# Tuning an antibody Fv against a heavy-metal-associated domain

The target is a heavy-metal-associated domain-containing protein from an unclassified Halobacillus, possibly just one domain of it: MKEMTLKVKEITGPSDKDIITDNLAAVWGVRSTKVNAPLGEVTISYNEEAASRVDIEQAVKNAGFTLI

The starting Fv, numbered sequentially along each chain: VH: EVKLVESGGGLVQPGGSLRLSCATSGFTFGDYLMAWVRQPPGKALEWLAFIWSKLSDSTTDYSASVKGRFTISRDNSQSILYLQMNTLRAEDSATYYCARWPSYKNPDSYWGQGTLVTVSA VL: QVLMTQTPLSLPVSLGDQASISCRSSQSLLVSKGFSALEWYLQKPGQSPKLLIYKASNRASGVPDRFSGSGSGTDFTLKISRVEAEDLGVYYCFQDRFMSATFGGGTKLEIK

Co-folded model of the target and the binder:
């Protein structure tokens, strides 16, 4: 079980948090997602044997958000 | 059957504190986005706070009108939502509702019947 | 601060009429997934609010098809094709695209 923090451009409100969290929850191996909207940070707890960093980054991009 | 029941409202003096409770049943409480919304008598609804699911680390969001004075929290083992209200003012007088809030994947909404808070000298 | 302006404030109707209620946001409510973060609620006298419409145009479970939501971005409309007595009350739009999330001021649907 690992944790990573991604910097995400423009998380502006609760609807963005909901979209990001939902897209990450669909990734096999993701256990939890914590969004700090003012800082633009998304912290993911995940099983590294089930999901790679690339899988998690792609899920954020697929949600329509830009990684910094 | 989803049920939400608020309690803890009453009469309080300005500067005082109250803790509201929302007892829930009929769903897996920890999985859902929860909210507090208030309505002064004869006035519009005002959103106050969100608390996110257990899997979202129960992160919180607050309206500017209550940030720093009110604290939303949840007890997932007892299925109870709370609102701690400190430094109460006359403009905080309202009926307070708890709600299971619609989300991107779970668009259903359920509200309690409300509890009245009156802040008066 | 996002301003949510509802018009009209009061909408008197006869039963069976079509009703149309407007909600305007000072900023676009469009999200990255291409929908607008806009909901409609009905509050009947003495009752808690109930969700009617989410994502601007989707009816919530159990909501009759005489209710329809339309619009995108900043301008939104709720229509009731044939008003029934159970439809009377105050209608609110709501956005959570931005912090702080905001209800509109409400539109009271009432009998002439």
């Amino acid at each position: 079980m690992k944790e990573m923090t991604l910097k995400v451009k423009e998380i502006t409100g609760p609807s963005d948090k909901d979209i990001i969290t939902d897209n990450l929850a669909a990734v096999w191996g993701v256990r939890s997602t914590k969004v700090n909207a003012p800082l633009g940070e998304v912290t993911i707890s995940y099983n590294e044997e089930a999901a790679s960093r690339v899988d998690i980054e792609q899920a954020v991009k697929n949600a329509g958000f830009t990684l910094i | 059957e989803v049920k939400l029941v608020e309690s803890g409202g009453g009469l309080v003096q300005p500067g005082g504190s109250l803790r509201l409770s929302c007892a829930t049943s009929g769903f897996t409480f920890g999985d859902y986005l929860m909210a507090w919304v208030r309505q002064p008598p004869g006035k519009a609804l005002e959103w106050l706070a969100f608390i996110w699911s257990k899997l979202s680390d129960s992160t919180t969001d607050y309206s500017a009108s209550v940030k720093g004075r009110f604290t939303i929290s949840r007890d997932n083992s007892q299925s109870i939502l709370y609102l701690q209200m400190n430094t109460l003012r006359a403009e905080d007088s309202a009926t307070y509702y708890c709600a299971r809030w619609p989300s991107y994947k779970n668009p259903d909404s359920y509200w309690g019947q409300g509890t009245l808070v009156t802040v008066s000298a | 601060q996002v301003l949510m302006t509802q018009t009209p404030l009061s909408l008197p109707v006869s039963l069976g009429d079509q009703a149309s209620i407007s909600c305007r946001s000072s900023q676009s409510l469009l999200v990255s997934k291409g929908f607008s973060a806009l909901e409609w609620y009905l509050q009947k006298p003495g009752q808690s609010p109930k969700l009617l419409i989410y994502k601007a145009s989707n009816r919530a479970s159990g909501v009759p098809d005489r209710f329809s939501g339309s619009g995108s971005g900043t301008d939104f409309t709720l229509k009731i094709s044939r008003v029934e007595a159970e439809d009377l009350g105050v209608y609110y739009c709501f956005q959570d695209r931005f912090m702080s999330a905001t209800f509109g001021g409400g539109t009271k649907l009432e009998i002439k």

The site centers on the target's Thr12–Gly13 loop and the helix from Pro14 to Asp22, flanked by a strand carrying Lys34 and a patch around Ala63. All structures and binding outcomes here are computational estimates, not measurements. Each candidate is built from, and compared with, the best design so far, called the reference.

## CDR-H2 and the target strand

The first candidate is heavy-chain L55D+T59W. Leu55 shares a backbone hydrogen bond with target Thr33, and Thr59 rests against target Lys34. Predicted affinity is much lower. The Fv shifts, the Thr33 bond disappears, and Trp59 lands on target Pro38 and Leu39. Either the new bulk or the new charge could be responsible.

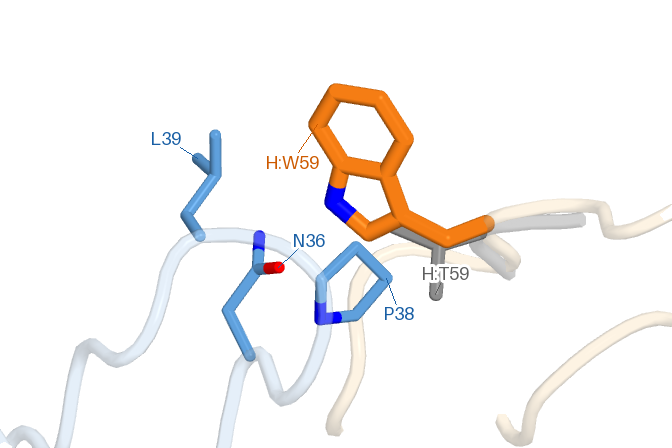
Heavy-chain T59W near target Asn36, Pro38 and Leu39, with the old binder overlaid on the new pose (old side chain gray, new orange, target blue). Throughout, dashed lines are the polar contacts of just the one model drawn; some don't hold up in repeat predictions, and the text doesn't count them.

Heavy-chain T59E changes that same neighbor of target Lys34 alone. It ranks lower. Glu59 keeps the contact, adds a salt bridge to target Lys17 and hydrogen-bonds to the backbone of target Val35, so the contacts don't explain the drop. Stripping water from a carboxylate may cost more than these bonds repay.

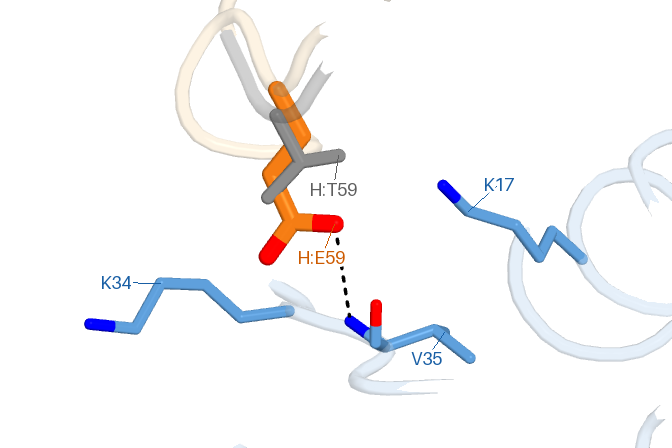
Heavy-chain T59E with target Lys17, Lys34 and Val35.

Heavy-chain T59I+K105R revisits the Lys34 contact and replaces a lysine that grazes target Asp22. The modelled interaction gets far weaker, with no reliable pose to inspect. Losing threonine's hydroxyl might matter, but the substitutions can't be separated.

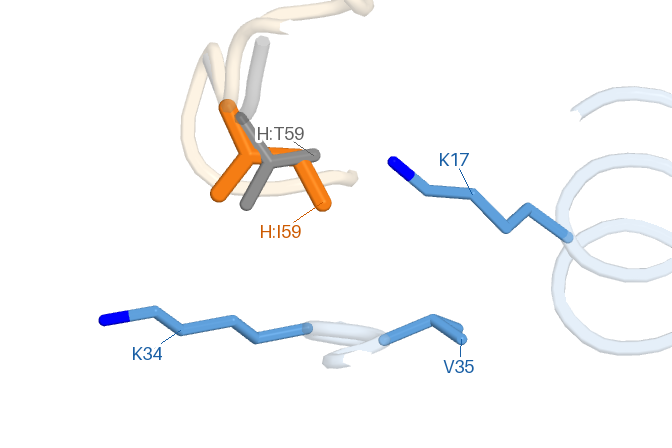
Heavy-chain T59I with target Lys17, Lys34 and Val35.

Next, heavy-chain D57N + light-chain F98I alters residues lying against target Lys34 and Thr12, respectively. This ranks far lower, and its placement is uncertain. It gives up both a charge beside a lysine and an aromatic ring.

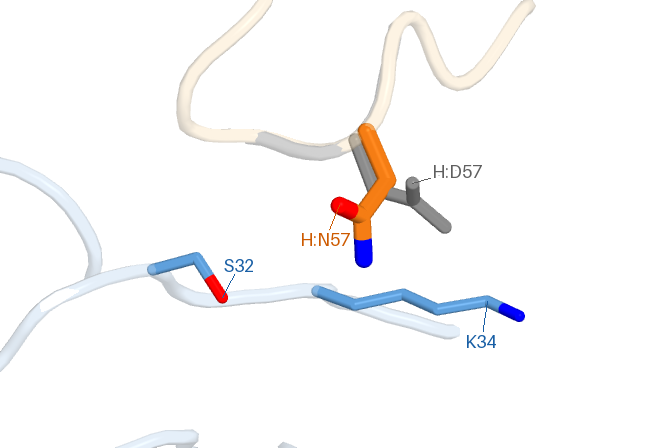
Heavy-chain D57N overlaid on the reference pose, with target Ser32 and Lys34.

## The loops around the start of the helix

In light-chain V31L+D96H, the original valine touches target Ile19, while the aspartate contacts target Pro14 and hydrogen-bonds to Ser15. Predicted affinity falls sharply and no dependable pose emerges. Both replacements are larger, so crowding is plausible.

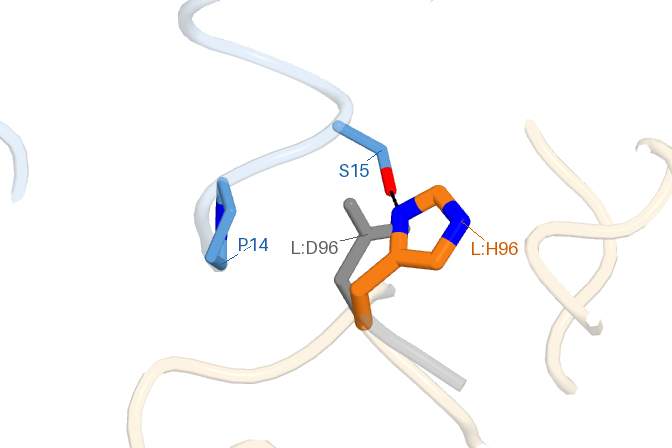
Light-chain D96H with target Pro14 and Ser15.

Light-chain R97Q+M99N changes two well-connected residues. Arg97 hydrogen-bonds to target Thr12 and Gly13 and forms a salt bridge with Asp16. Met99 covers target Pro14 and makes a backbone bond to Thr12. The candidate ranks much lower, without a trustworthy pose. Neutral amides probably replace neither the charge nor the nonpolar surface.

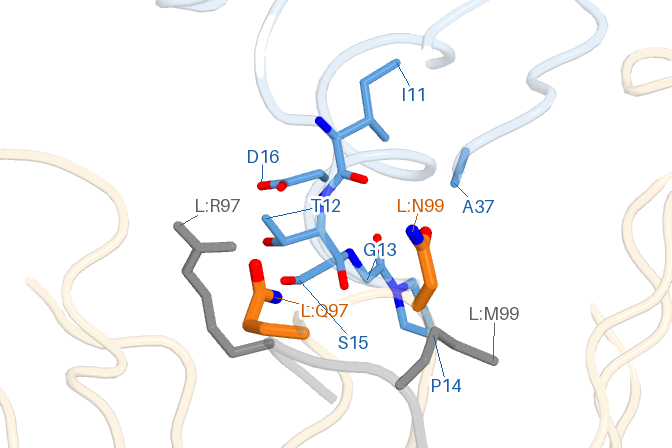
Light-chain R97Q+M99N overlaid on the reference pose, with target Ile11 through Asp16 and Ala37.

Heavy-chain S103G+Y104K moves to CDR-H3, where Ser103 brushes target Asp18, and Tyr104 bonds to Asp18 through its backbone while touching target Asp22. Predicted affinity is about unchanged, so the reference stays. Lys104 retains the backbone bond and lies against target Ser15 and Asp18, while light-chain Arg97 loses its salt bridge. The tyrosine ring appears dispensable.

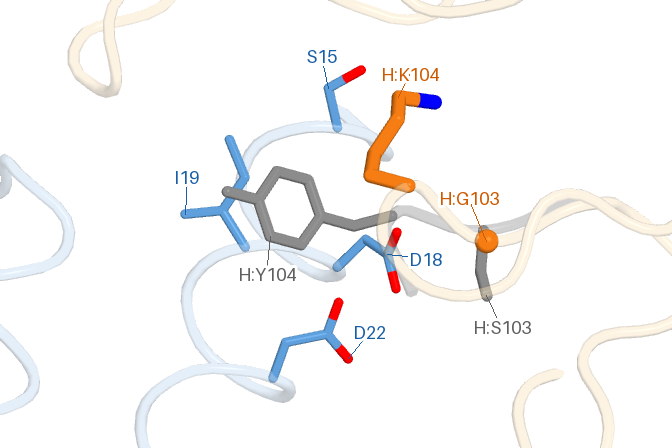
Heavy-chain S103G+Y104K with target Ser15, Asp18, Ile19 and Asp22.

Light-chain F98Y adds just a hydroxyl to the ring resting on target Thr12. The modelled interaction becomes much weaker. With no credible pose, the contacts offer no explanation.

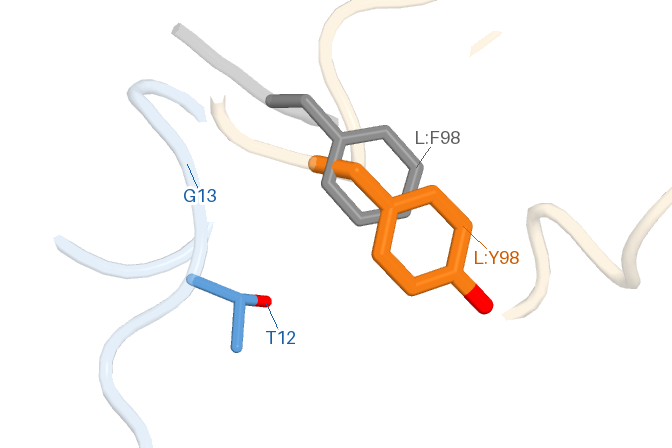
Light-chain F98Y with target Thr12 and Gly13.

Light-chain R97Y replaces only the arginine that engages target Thr12, Gly13 and Asp16. It ranks far lower and cannot be placed reliably. Tyrosine cannot form the salt bridge, and its rigid ring may fit poorly where a flexible side chain sat.

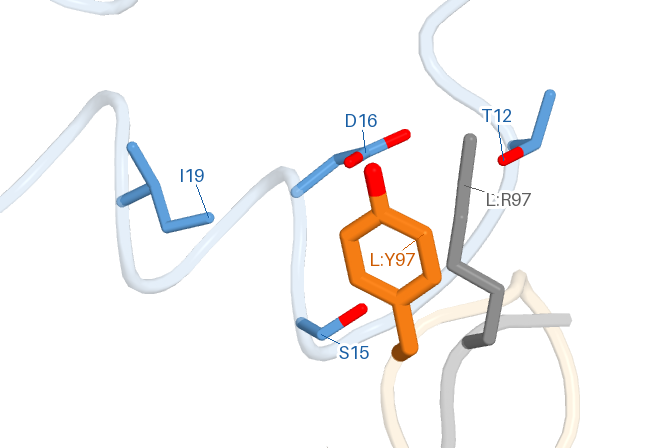
Light-chain R97Y overlaid on the reference pose, with target Thr12, Ser15, Asp16 and Ile19.

## Both flanks of the helix

Heavy-chain Trp52 spans target Pro14, Lys17 and Asp18, while its neighbor Ser56 skims target Thr21, Thr33 and Lys34. With W52Y+S56W, predicted affinity is far lower and the pose is unresolved. The smaller ring may cover the helix less well, or the new tryptophan may lack room.

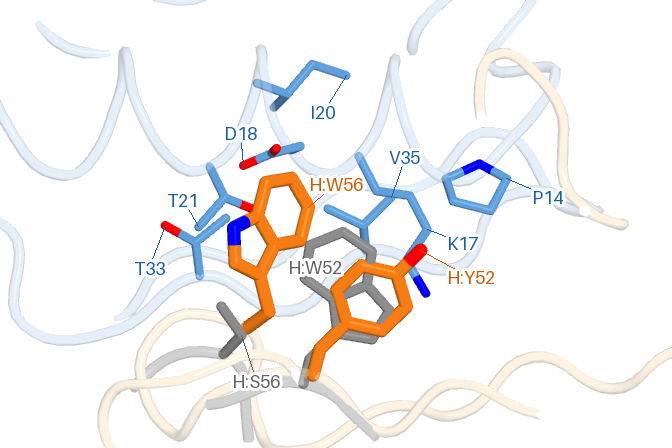
Heavy-chain W52Y+S56W overlaid on the reference pose, with target residues including Pro14, Lys17, Asp18, Thr21 and Thr33.

Light-chain A37Q+D96S changes an alanine at the fringe of target Ser15 and the aspartate that contacts target Pro14 and Ser15. The modelled interaction weakens greatly, leaving no clear pose. Glutamine could crowd the site, or Asp96 may help shape its loop.

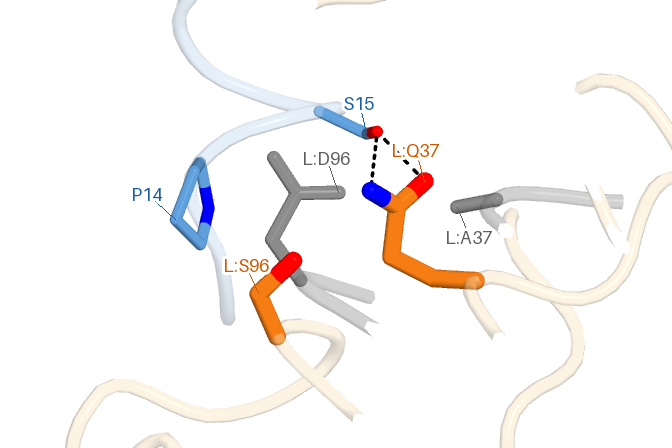
Light-chain A37Q+D96S with target Pro14 and Ser15.

Light-chain K33A shortens a lysine lying across target Ile19 and Ala63. Predicted affinity is higher, and this becomes the reference. Ala33 still touches Ile19. Heavy-chain Tyr104 and Lys105 gain hydrogen bonds to target Ser15 and Asp22, respectively, though several light-chain bonds disappear. A small nonpolar group probably suits this hydrophobic spot better than a long charged one.

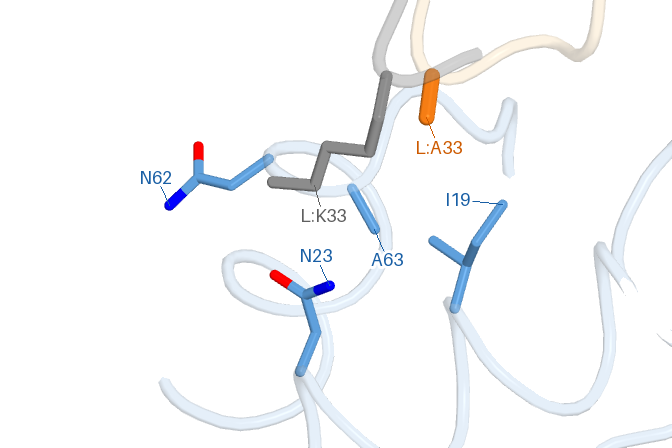
Light-chain K33A with target Ile19, Asn23, Asn62 and Ala63.

With Ala33 in place, light-chain S32R+R97I replaces a serine touching target Phe65 and the arginine, whose backbone now bonds to target Thr12 and Gly13. It ranks much lower and yields no convincing pose. Branched isoleucine could disturb that backbone pairing, though the bulky Arg32 is also a suspect.

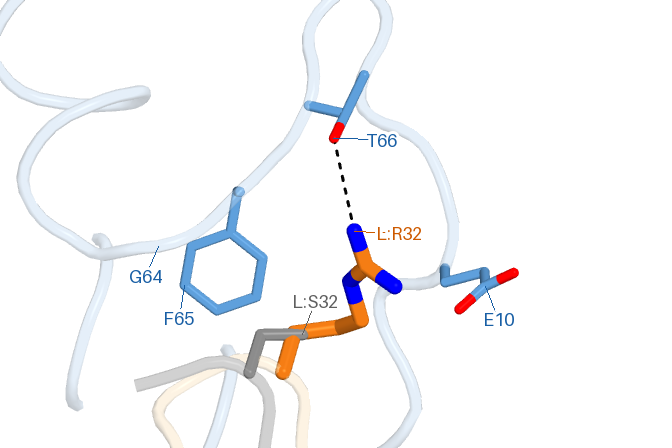
Light-chain S32R with target Glu10, Gly64, Phe65 and Thr66.

## CDR-H3, CDR-L3 and the strand edge

Then comes heavy-chain Y104L + light-chain M99F. Tyr104 currently contacts target Ser15, Asp18 and Ile19, and Met99 contacts target Thr12, Gly13 and Ala37. The modelled interaction gets stronger, and both substitutions join the reference. Leu104 lies along target Asp18, Ile19 and Asp22, while Phe99 extends its position's reach to target Ile11, Pro14 and Lys17. Both keep their backbone hydrogen bonds. Better nonpolar packing is the likely reason, although neither is tested alone.

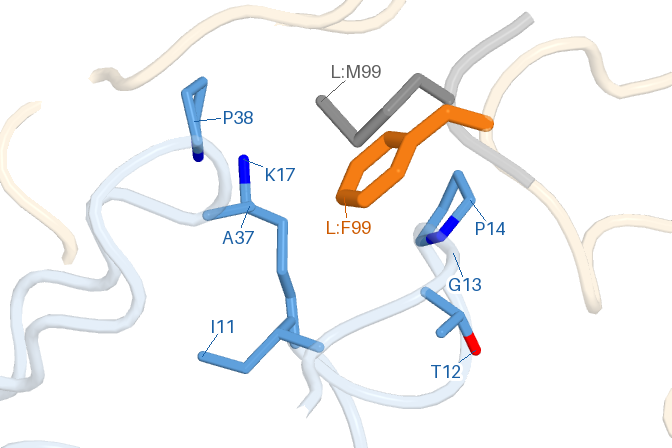
Light-chain M99F with target Ile11 through Pro14, Lys17, Ala37 and Pro38.

Light-chain D96W+F99N replaces that newly placed ring and the aspartate beside target Pro14 and Ser15. Predicted affinity drops steeply, with no reliable pose. Asparagine likely surrenders the broad packing, and tryptophan may not fit at 96.

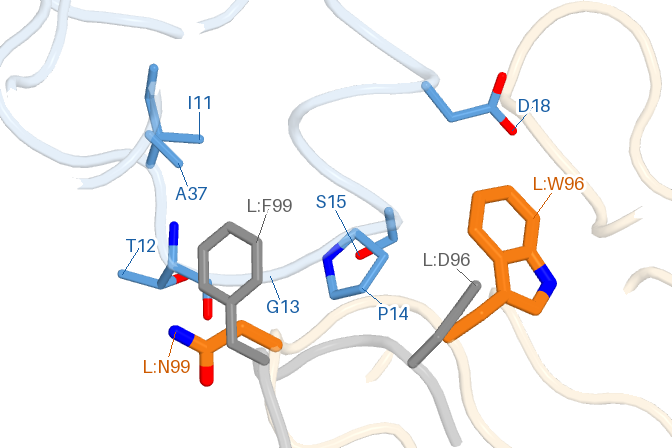
Light-chain D96W+F99N overlaid on the reference pose, with target Ile11 through Ser15, Asp18 and Ala37.

Heavy-chain D57W + light-chain F98Y changes an aspartate now salt-bridged to target Lys34 and a phenylalanine that only grazes target Thr12 through Pro14. The pair ranks higher and becomes the reference. Trp57 lies against Lys34 and hydrogen-bonds to target Ser32, and Tyr98 settles on Thr12. An indole along the lysine's aliphatic stem may outweigh the lost salt bridge. F98Y alone ranked far lower earlier, so either its effect depends on context or Trp57 compensates for it.

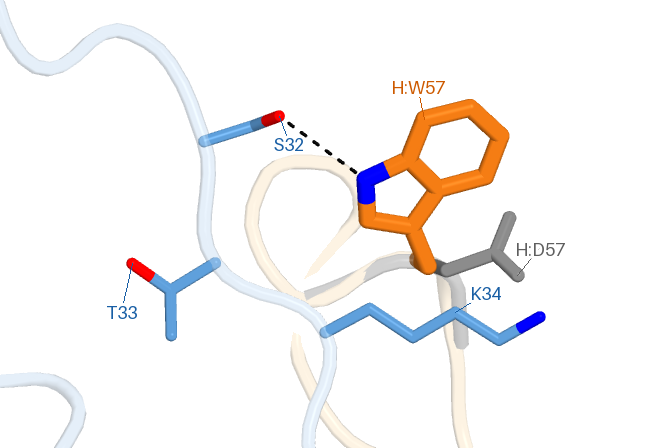
Heavy-chain D57W with target Ser32, Thr33 and Lys34.

Heavy-chain S103I + light-chain R97K alters a serine at the edge of target Asp18 and the arginine bonded to target Thr12 and Asp16. The modelled interaction holds about steady, and neither substitution is kept. Ile103 meets Asp18, while Lys97 makes backbone bonds to target Thr12 and Gly13 but no salt bridge. A long, flexible cation may matter more here than that particular ion pair.

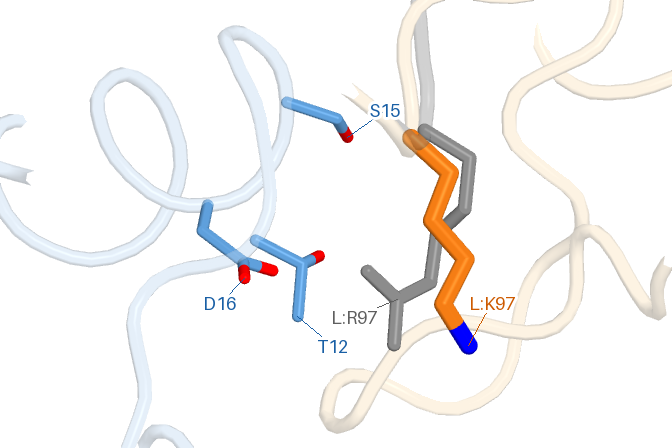
Light-chain R97K with target Thr12, Ser15 and Asp16.

## What the target wants

The best design carries heavy-chain D57W+Y104L and light-chain K33A+F98Y+M99F. It has a confidently modelled interface and ranks far higher than the start.

Its sequence: VH: EVKLVESGGGLVQPGGSLRLSCATSGFTFGDYLMAWVRQPPGKALEWLAFIWSKLSWSTTDYSASVKGRFTISRDNSQSILYLQMNTLRAEDSATYYCARWPSLKNPDSYWGQGTLVTVSA VL: QVLMTQTPLSLPVSLGDQASISCRSSQSLLVSAGFSALEWYLQKPGQSPKLLIYKASNRASGVPDRFSGSGSGTDFTLKISRVEAEDLGVYYCFQDRYFSATFGGGTKLEIK

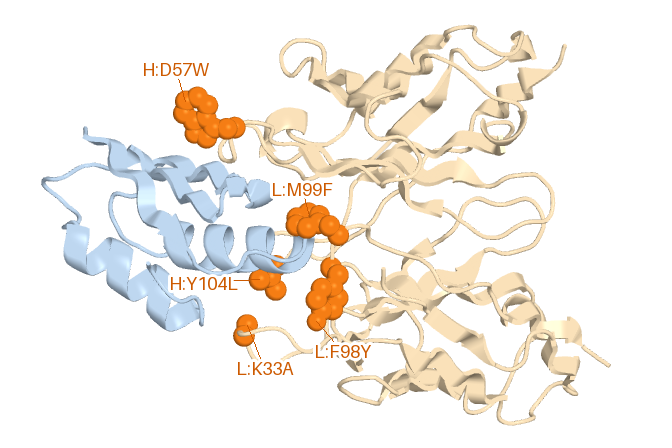
The final complex, with the target pale blue, the binder pale orange and side chains that differ from the start as orange spheres.

The predictions favor aromatic cover around target Pro14, supplied by heavy-chain Phe50 and Trp52 and light-chain Phe99. They favor nonpolar contacts on target Ile19, from light-chain Val31, Ala33 and Phe35 and heavy-chain Leu104, with a small residue at light-chain 33.

At light-chain 96 and 97, the favored pattern is aspartate followed by arginine or possibly lysine, facing target Thr12 through Asp16. Light-chain 98 stays aromatic, with the choice of ring depending on context. Along the strand, the best model has heavy-chain Trp57 and Thr59 against target Lys34 and the backbone of heavy-chain Leu55 bonded to target Thr33. Heavy-chain Asp61 pairs with target Lys17.

The predictions argue against uncharged residues at light-chain 97, asparagine at light-chain 99, and replacing light-chain Asp96 or heavy-chain Thr59, though much of that evidence comes from paired substitutions. They also caution against adding a charge simply because it can form another salt bridge.